# Antibody mutations at the surface of YhcF

An arginine, set beside an aspartate on a helix, is the landmark of this site on YhcF, a GntR-family DNA-binding transcriptional regulator from Micrococcales. The binder is an antibody Fv.

Target sequence: MGALGLPSEQIAGQLRARILSGGIAAGERVPPVRQLARDLGVATGTVQKAYKQLESEGLLVSRAGGGTRVSAAITAPPVEVLKAARSLAELASGRGLSLDEALAAVRASWPAD

Starting antibody: VH: QVQLQESGPGLVKPSETLSLTCTVSGFSIGFEEYHWVRQAPGKGLEWLGVILGDAFSNYNTPFTSRLTISVDTSKNQFSLKLSSVTAADTAVYYCARIDHGGNAHWGQGTLVTVSS VL: EIVLTQSPDFQSVTPKEKVTITCRASQSIEDELHWYQQKPDQSPKLLIKHASELESGIPSRFSGSGSGTDFTLTINSLEAEDAATYYCQQGKMSPLTFGQGTKLEIK

This is the structural model for those sequences.
Amino acid sequence: MGALGLPSEQIAGQLRARILSGGIAAGERVPPVRQLARDLGVATGTVQKAYKQLESEGLLVSRAGGGTRVSAAITAPPVEVLKAARSLAELASGRGLSLDEALAAVRASWPAD
Amino acid sequence: QVQLQESGPGLVKPSETLSLTCTVSGFSIGFEEYHWVRQAPGKGLEWLGVILGDAFSNYNTPFTSRLTISVDTSKNQFSLKLSSVTAADTAVYYCARIDHGGNAHWGQGTLVTVSS
Amino acid sequence: EIVLTQSPDFQSVTPKEKVTITCRASQSIEDELHWYQQKPDQSPKLLIKHASELESGIPSRFSGSGSGTDFTLTINSLEAEDAATYYCQQGKMSPLTFGQGTKLEIK
């Protein structure tokens, strides 16, 4: 996965997925804008835009001098549940299932009461 | 205590793919910088590339066509594959983690020799 | 690409003396200059980050200074264990680059 020239929306989307899956924990600091921009090979304004988008969605919180962090209000599923979900996603995707089909399988398997 | 350890074959034939794994212990791979750096015998340090978690990667320009860095979060490992190797790729290969405070943790290094 | 040029390439020094190593960047890297120590058959060890911030566990005889293009690592009162090769490294811009190294030996 090469990072050169990524659009701001793609950066935001990948960060959103990791925040919502618990890959970046609630309260965890994200890299400073300049550091992430350096590592991705993009302009700092591109990363700034992605971070601002995630702030507007309630996923990131910024403080002067304190950096940018995942909102403490985010509740991620337990690690075991996330691992099982990743395994299911890989298996379903490998078999050609759509996301909706995989979700339907989970819904159908949900224990009664 | 954070530890990183490189593993993989010490000898690779020319034109084949060099494949190394860095196993991380003491913490889970997160949204921090995970680097590969190499050092040819008697030479200085050469940065190969970085991956941030399992999402973003960037490679040093000479390696963009031959290098892949990847993460396996289930095994808490990140890996390097370098294709079409020549004798010039003989080096000690290091993995390293740089946290958000700029603190560095390096593996011990593993020598890979490219020879017939 | 940002080229880092260290001086000197090699220095033979007497214990207790002050040692100065310089690193010049081909363009401004602000304070994104880091110093590493590497002893024979060992991995690099971070000494100084962001030009002047001493890494935890590093003796206070090590210090760093500079900004922009000119940087200095100082070892105040050299110890025998400080014999090593020292590298500067810039973190301002990809690709990340290292200086060519400065080898210190004890007389």
């Amino acid at each position: 996965m090469g990072a050169l020239g990524l659009p701001s929306e793609q950066i935001a989307g990948q960060l959103r997925a990791r925040i919502l899956s618990g890959g970046i924990a609630a309260g965890e600091r994200v890299p400073p804008v300049r550091q992430l921009a350096r590592d991705l090979g993009v302009a700092t304004g591109t990363v700034q835009k992605a971070y601002k988008q995630l702030e507007s969605e309630g996923l990131l919180v910024s403080r002067a001098g304190g950096g940018t962090r995942v909102s403490a209000a985010i509740t991620a599923p337990p690690v075991e549940v996330l691992k099982a979900a990743r395994s299911l996603a890989e298996l379903a995707s490998g078999r050609g299932l759509s996301l909706d089909e995989a979700l339907a399988a989970v819904r159908a398997s949900w224990p009664a009461d | 205590q954070v530890q990183l350890q490189e593993s993989g074959p010490g000898l690779v034939k020319p034109s084949e793919t060099l494949s190394l794994t860095c196993t991380v212990s003491g913490f889970s791979i997160g949204f921090e910088e995970y680097h590969w750096v190499r050092q040819a015998p008697g030479k200085g340090l050469e940065w190969l590339g970085v991956i941030l978690g399992d999402a973003f990667s960037n490679y040093n320009t000479p390696f963009t066509s031959r290098l892949t860095i990847s993460v396996d979060t289930s095994k808490n490992q990140f890996s390097l594959k370098l294709s079409s190797v020549t004798a010039a790729d003989t080096a000690v290969y290091y993995c390293a983690r740089i946290d958000h405070g700029g603190n560095a943790h390096w593996g011990q290094g593993t020598l890979v020799t490219v020879s017939s | 690409e940002i080229v880092l040029t260290q001086s000197p390439d090699f220095q033979s020094v007497t214990p207790k003396e002050k040692v100065t190593i310089t690193c010049r960047a081909s363009q401004s890297i602000e304070d994104e200059l880091h110093w590493y120590q590497q002893k024979p058959d060992q991995s690099p060890k971070l000494l100084i980050k962001h030009a002047s911030e001493l890494e935890s566990g590093i003796p206070s005889r090590f210090s760093g200074s500079g900004s922009g293009t000119d940087f200095t690592l100082t070892i105040n009162s050299l110890e025998a264990e400080d014999a090593a090769t020292y590298y500067c490294q810039q973190g301002k811009m990809s690709p990340l680059t290292f200086g060519q190294g400065t080898k210190l030996e004890i007389k």

Every structure and binding effect described here is a computational prediction, not a measurement. Residues are numbered sequentially along each chain. Each candidate is compared with the parent sequence, the best design up to that point, and its mutations are dropped unless stated otherwise.

## Heavy-chain G101->D

The starting antibody has no reliable modelled pose, so the contacts of G101 in CDR-H3 are unknown. Does heavy-chain G101->D favour or disfavour binding?

Prediction: It favours binding. The antibody now takes a definite pose, with D101 forming a salt bridge to target R29. Pairing with this loop arginine probably helps anchor CDR-H3. The mutation joins the parent sequence.

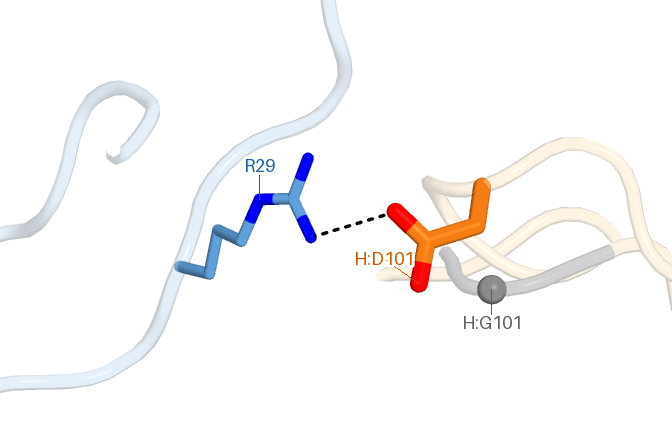
Heavy-chain G101->D beside target R29, with the old residue gray, the new one orange and the target's residues blue. Dashes in these pictures mark polar contacts in a single prediction; only those that persist from model to model count as bonds in the text.

## Heavy-chain F31->L and light-chain K92->N

F31 in CDR-H1 rests against target L15, I24, V30 and P31, and its backbone hydrogen-bonds to target E28. K92 in CDR-L3 grazes target R38. Do heavy-chain F31->L and light-chain K92->N make a weaker binder?

Prediction: Yes, weaker, and the pose becomes uncertain. Leucine may fill the hydrophobic patch less fully than the aromatic ring, though either mutation could be responsible.

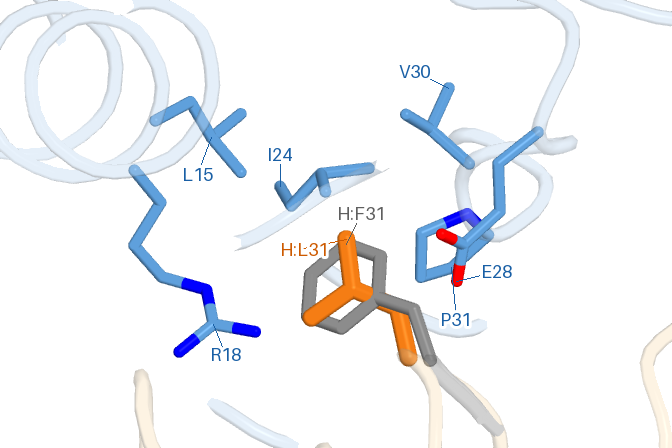
Heavy-chain F31->L among target L15, I24, V30 and P31.

## Heavy-chain G30->Y and light-chain L96->Y

G30 in CDR-H1 just reaches target E28, while L96 in CDR-L3 lies against target R38. What happens to affinity with heavy-chain G30->Y and light-chain L96->Y?

Prediction: Affinity falls. No dependable pose emerges. Both mutations add bulk, so crowding at either position is plausible.

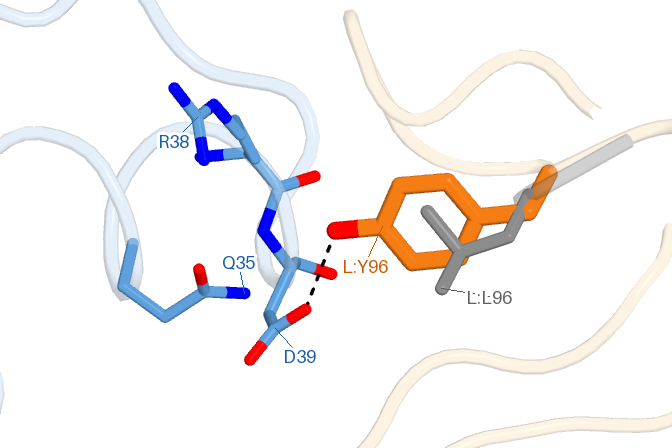
Light-chain L96->Y near target Q35, R38 and D39.

## Heavy-chain N58->M and H100->Y

N58 in CDR-H2 touches target A3 and hydrogen-bonds to the target backbone at A3 and D39. H100 in CDR-H3 lies along target R29 through P32 and hydrogen-bonds to the R29 backbone. Do heavy-chain N58->M and H100->Y give tighter, looser or the same binding?

Prediction: Looser, with no settled pose. Methionine lacks asparagine's hydrogen-bonding amide, and tyrosine is longer than histidine, so either could disturb the fit.

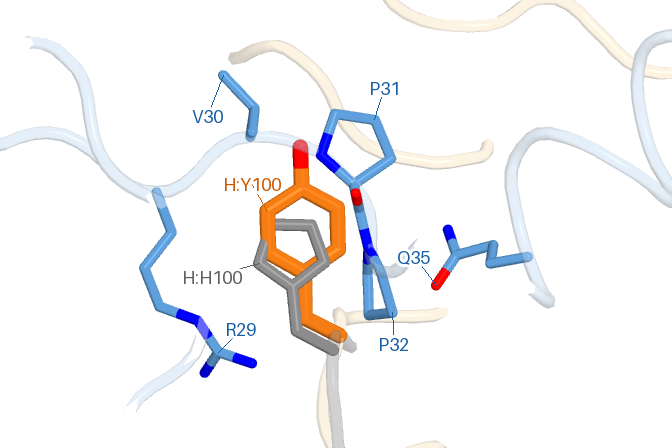
Heavy-chain H100->Y against target R29, V30, P31 and P32.

## Heavy-chain G30->V and light-chain K92->N

Heavy-chain G30 and light-chain K92 only brush target E28 and R38, respectively. In which direction do G30->V and K92->N shift affinity?

Prediction: Downward; affinity likely drops sharply, and the antibody cannot be placed reliably. Such faint contacts do not explain the loss. CDR-H1 may need glycine's backbone freedom, which would also fit the G30->Y candidate, but neither candidate isolates that position.

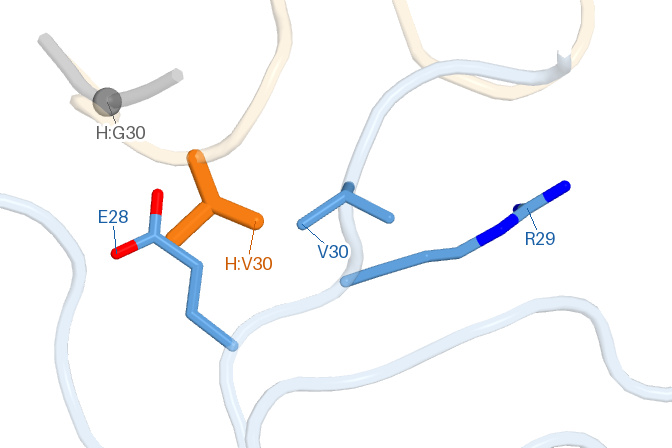
Heavy-chain G30->V, laid onto the parent's pose, near target E28, R29 and V30.

## Heavy-chain Y59->I and H100->W

Y59 in CDR-H2 skims target G2, while heavy-chain H100 follows the target loop from R29 to P32. For binding, is the candidate with heavy-chain Y59->I and H100->W an improvement or a regression over the parent sequence?

Prediction: A regression, without a clear pose. Tryptophan may be too large for histidine's place, although losing the tyrosine could also matter.

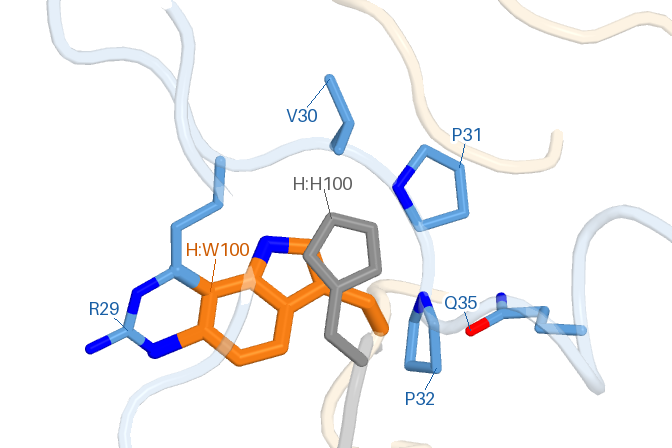
Heavy-chain H100->W beside target R29 through P32 and Q35.

## Heavy-chain H100->Y

The antibody's H100 both packs against the target loop and hydrogen-bonds to its backbone at R29. Does heavy-chain H100->Y alone favour or disfavour binding?

Prediction: It disfavours binding. Tyrosine is enough to unsettle the pose without N58->M. An aromatic ring alone apparently cannot replace histidine's compact shape.

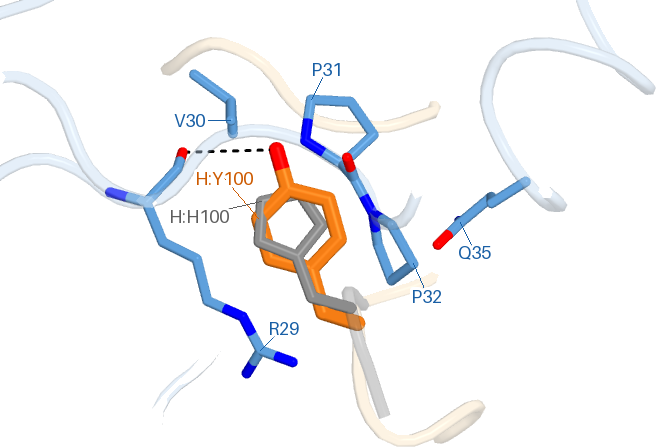
Heavy-chain H100->Y with target R29 through P32 and Q35.

## Heavy-chain H100->F and light-chain K92->E

Heavy-chain H100 sits against target R29 through P32, and light-chain K92 lies at the fringe of target R38. Do H100->F and K92->E weaken the binder?

Prediction: Yes, it is weaker, and its placement is unresolved. Glutamate might be expected to suit a nearby arginine, but the pair brings no net benefit. Phenylalanine's larger, nonpolar ring is a possible cause, though the effects cannot be separated.

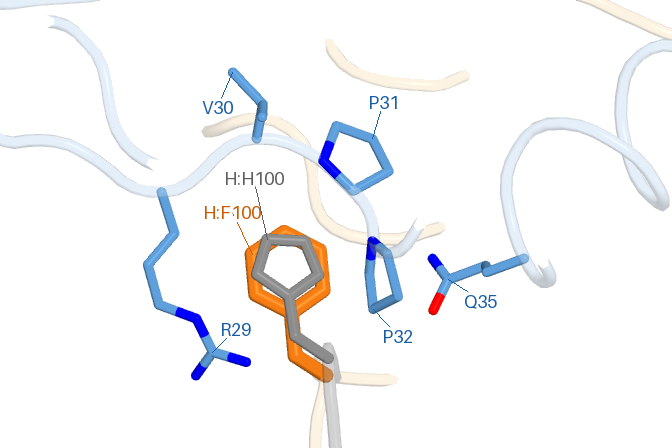
Heavy-chain H100->F next to target R29 through P32 and Q35.

## Heavy-chain N58->L

Heavy-chain N58 hydrogen-bonds to the target backbone at A3 and D39. What happens to affinity when N58->L is introduced?

Prediction: Affinity falls, and no trustworthy pose remains. Leucine is similar in size but its side chain cannot hydrogen-bond. This suggests that the polar amide matters, in keeping with the candidate carrying methionine here.

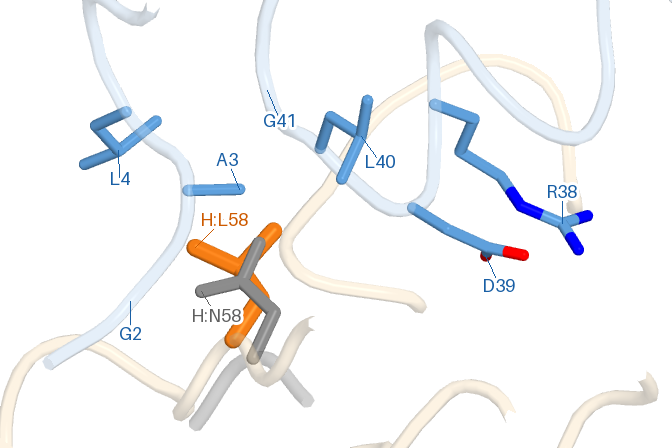
Heavy-chain N58->L near target A3, L4, D39 and L40.

## Heavy-chain F31->G and E33->N

In CDR-H1, F31 covers the target's hydrophobic patch around I24. Its neighbour E33 salt-bridges to target R38, hydrogen-bonds to target Q35 and sits against the like-charged target D39. Is binding tighter, looser or the same with heavy-chain F31->G and E33->N?

Prediction: Looser, with the pose in doubt. Any relief of charge repulsion is probably outweighed by losing the ring, the salt bridge or both.

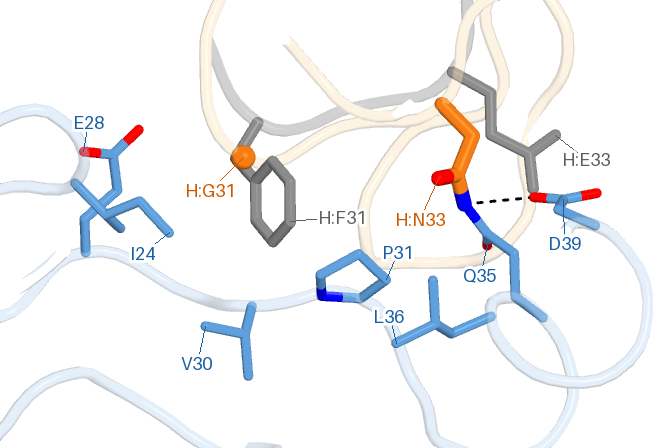
Heavy-chain F31->G and E33->N with target I24, V30, P31, Q35 and D39.

## Heavy-chain G102->D and light-chain M93->Q

G102 in CDR-H3 has no lasting target contact, and M93 in CDR-L3 scarcely meets target R38. Which way do heavy-chain G102->D and light-chain M93->Q move affinity?

Prediction: Upward; affinity likely rises a great deal. D102 forms a salt bridge with target R34 and a hydrogen bond with target Q35, while Q93 stays peripheral. Light-chain D31 loses its own bridge to R34, and heavy-chain H100 loses its hydrogen bond to target R29. The contacts suggest that the new aspartate drives the gain, but it is not tested alone. Both mutations enter the parent sequence.

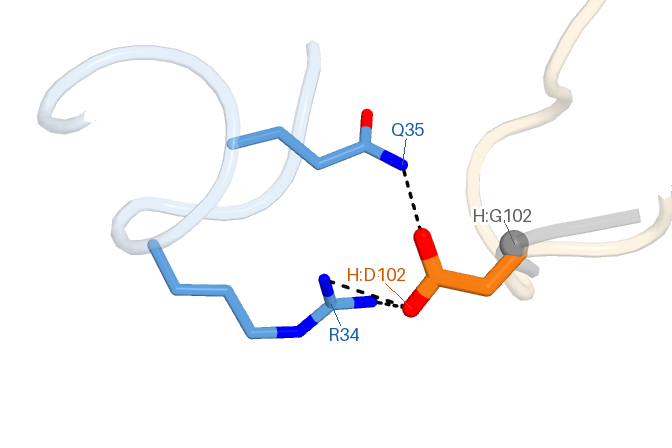
Heavy-chain G102->D beside target R34 and Q35.

## Heavy-chain H100->S

In the new parent sequence, heavy-chain H100 still rests on target R29, V30, P31 and P32. Is H100->S an improvement or a regression in binding?

Prediction: A regression. Serine packs only against target R29 and is probably too short to cover the rest of the loop.

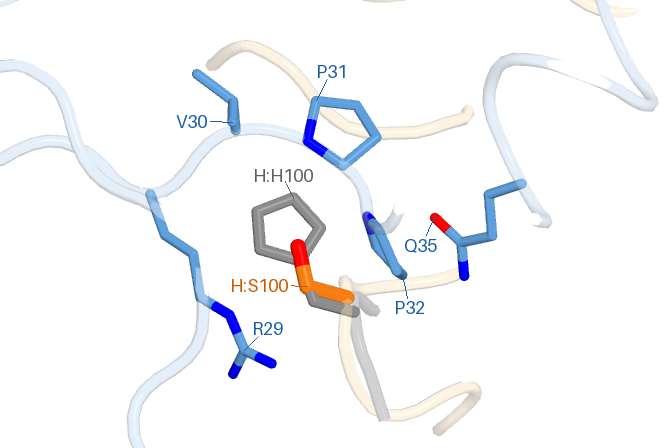
Heavy-chain H100->S with target R29 through P32 and Q35.

## Heavy-chain H100->Q

The ring of heavy-chain H100 spans target R29 through P32. Does H100->Q favour or disfavour binding?

Prediction: It disfavours binding. Glutamine contacts target R29, P31 and P32 and restores the hydrogen bond to the R29 backbone, but misses V30. Histidine's fit seems to be worth more than that bond.

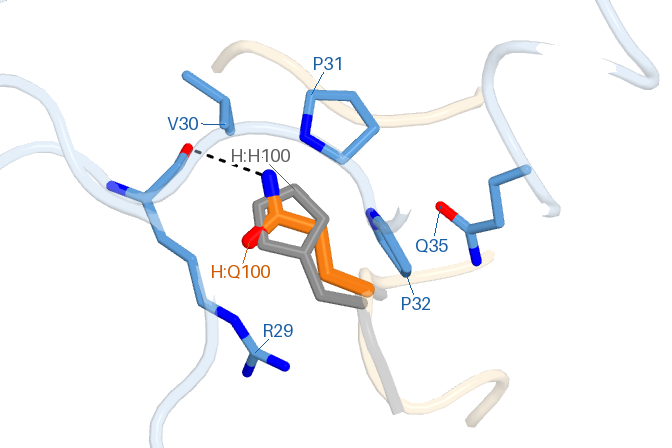
Heavy-chain H100->Q alongside target R29 through P32 and Q35.

## Heavy-chain V50->I and light-chain K92->G

V50 in CDR-H2 leans on target D39, and light-chain K92 makes glancing contact with target R38. Do heavy-chain V50->I and light-chain K92->G make a weaker binder?

Prediction: Yes, weaker. Both positions keep their contacts, but light-chain S94 loses a hydrogen bond to the backbone of target R38. Glycine may loosen CDR-L3, or the larger isoleucine may nudge the interface.

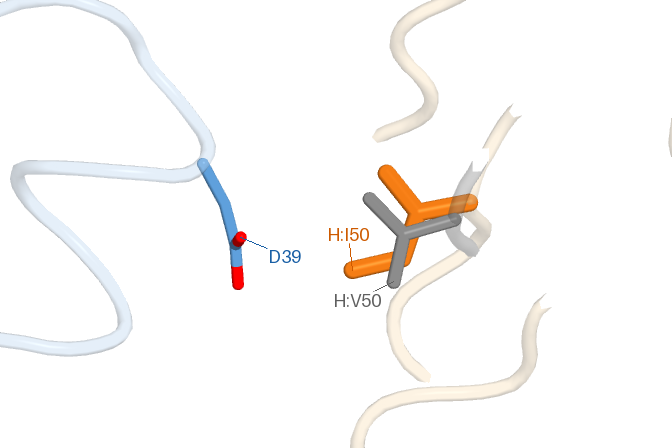
Heavy-chain V50->I next to target D39.

## Heavy-chain H100->W

Heavy-chain H100 covers target R29 through P32, now with D102 nearby in CDR-H3. What happens to affinity when H100->W is introduced alone?

Prediction: Affinity falls steeply. Tryptophan trades target V30 for Q35. Heavy-chain D102 loses its salt bridge to target R34, while heavy-chain E33 loses its packing, and D99 its backbone hydrogen bond, with target Q35. A new contact between heavy-chain F56 and target I11 does not compensate. The bulky ring appears to displace its neighbours from the helix.

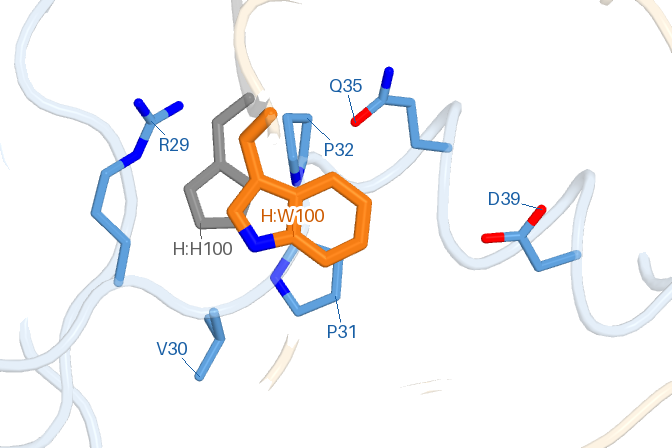
Heavy-chain H100->W among target R29 through P32, Q35 and D39.

## Heavy-chain A55->V and S57->Y

In CDR-H2, A55 touches target R18, while S57 has no consistent target partner. What is the verdict on heavy-chain A55->V and S57->Y: tighter, looser or the same?

Prediction: Tighter. V55 reaches target I24 as well as R18. Y57 lies over target M1 and G2, hydrogen-bonds to the G2 backbone, and pairs its own backbone with those of target M1 and A3. Heavy-chain F56 and N58 gain packing with target L6 and L4, respectively, though heavy-chain E33 no longer packs against target Q35. Wider hydrophobic coverage and a hold on the target's N-terminus may both contribute. Both mutations pass into the parent sequence.

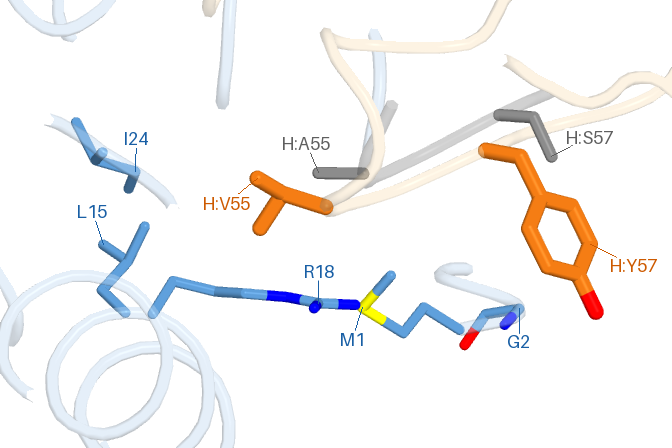
Heavy-chain A55->V and S57->Y with target M1, G2, L15, R18 and I24.

## Heavy-chain D99->L

D99 in CDR-H3 hydrogen-bonds to target Q35 through its own backbone. In which direction does heavy-chain D99->L shift affinity?

Prediction: Downward, likely by a wide margin. Leucine only grazes target Q35 and R38. Heavy-chain E33 gains contacts with Q35 but loses its salt bridge to R38. Heavy-chain D54 loses its backbone hydrogen bond to target R18, and heavy-chain L52 replaces F56 against target L36. Such scattered changes suggest that the aspartate helps hold the binding loops in position.

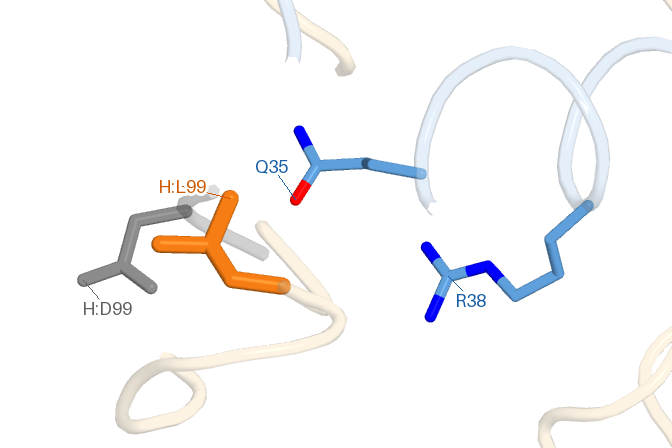
Heavy-chain D99->L near target Q35 and R38, with the parent antibody laid onto the candidate's pose.

## Heavy-chain L52->I and I98->V

L52 in CDR-H2 rests against target D39, and I98 in CDR-H3 hardly reaches target Q35. For binding, are heavy-chain L52->I and I98->V an improvement or a regression?

Prediction: Neither; the candidate performs about on par. Both positions keep their contacts, though heavy-chain V55 slips off target I24. These conservative changes seem tolerated together, and the parent sequence stays as it is.

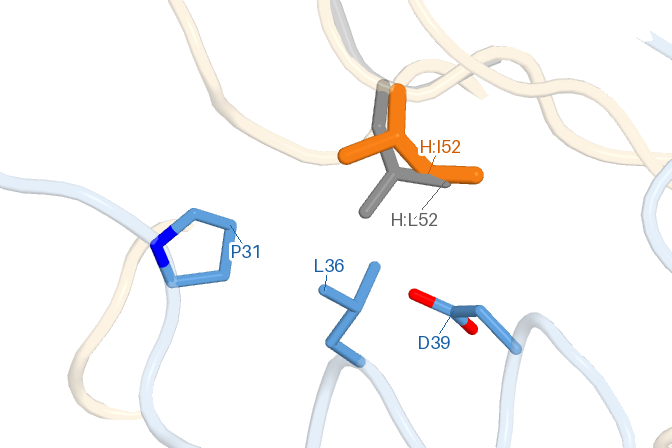
Heavy-chain L52->I near target P31, L36 and D39.

## Which design comes out of the series?

The best design carries heavy-chain A55->V, S57->Y, G101->D and G102->D with light-chain M93->Q. It has a well-defined modelled interface and is predicted to bind far better than the start.

Final antibody: VH: QVQLQESGPGLVKPSETLSLTCTVSGFSIGFEEYHWVRQAPGKGLEWLGVILGDVFYNYNTPFTSRLTISVDTSKNQFSLKLSSVTAADTAVYYCARIDHDDNAHWGQGTLVTVSS VL: EIVLTQSPDFQSVTPKEKVTITCRASQSIEDELHWYQQKPDQSPKLLIKHASELESGIPSRFSGSGSGTDFTLTINSLEAEDAATYYCQQGKQSPLTFGQGTKLEIK

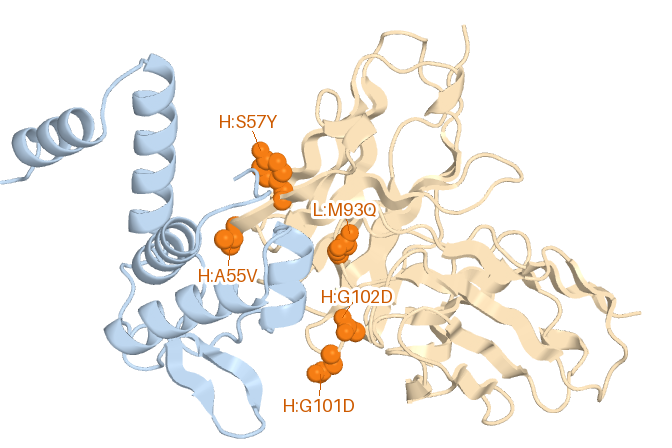
The whole final complex, with the target pale blue, the antibody pale orange and side chains that differ from the start as orange spheres.

## What does this target want from a binder?

The predictions favour acidic side chains facing the target's arginines: heavy-chain D101 at R29, D102 at R34 and E33 at R38. Light-chain G91 and L96 also hold target R38, through a backbone hydrogen bond and packing, respectively.

The favoured design covers hydrophobic surface with aromatic rings. Heavy-chain F31 meets target L15, I24, V30 and P31, and heavy-chain F56 meets target L6, Q14, L15, L36 and L40. In CDR-H2, the predictions prefer V55 and Y57 as a pair, reaching target I24 and the N-terminus, along with the polar N58 for bonding to the target backbone.

In CDR-H3, they favour histidine at 100 over serine, glutamine and larger aromatics, and aspartate at 99 over leucine. Less certainly, since the evidence comes from paired mutations, they argue against enlarging heavy-chain G30 or light-chain L96, shrinking heavy-chain F31, or replacing light-chain K92. A side chain that makes little contact with this target is not necessarily free to change.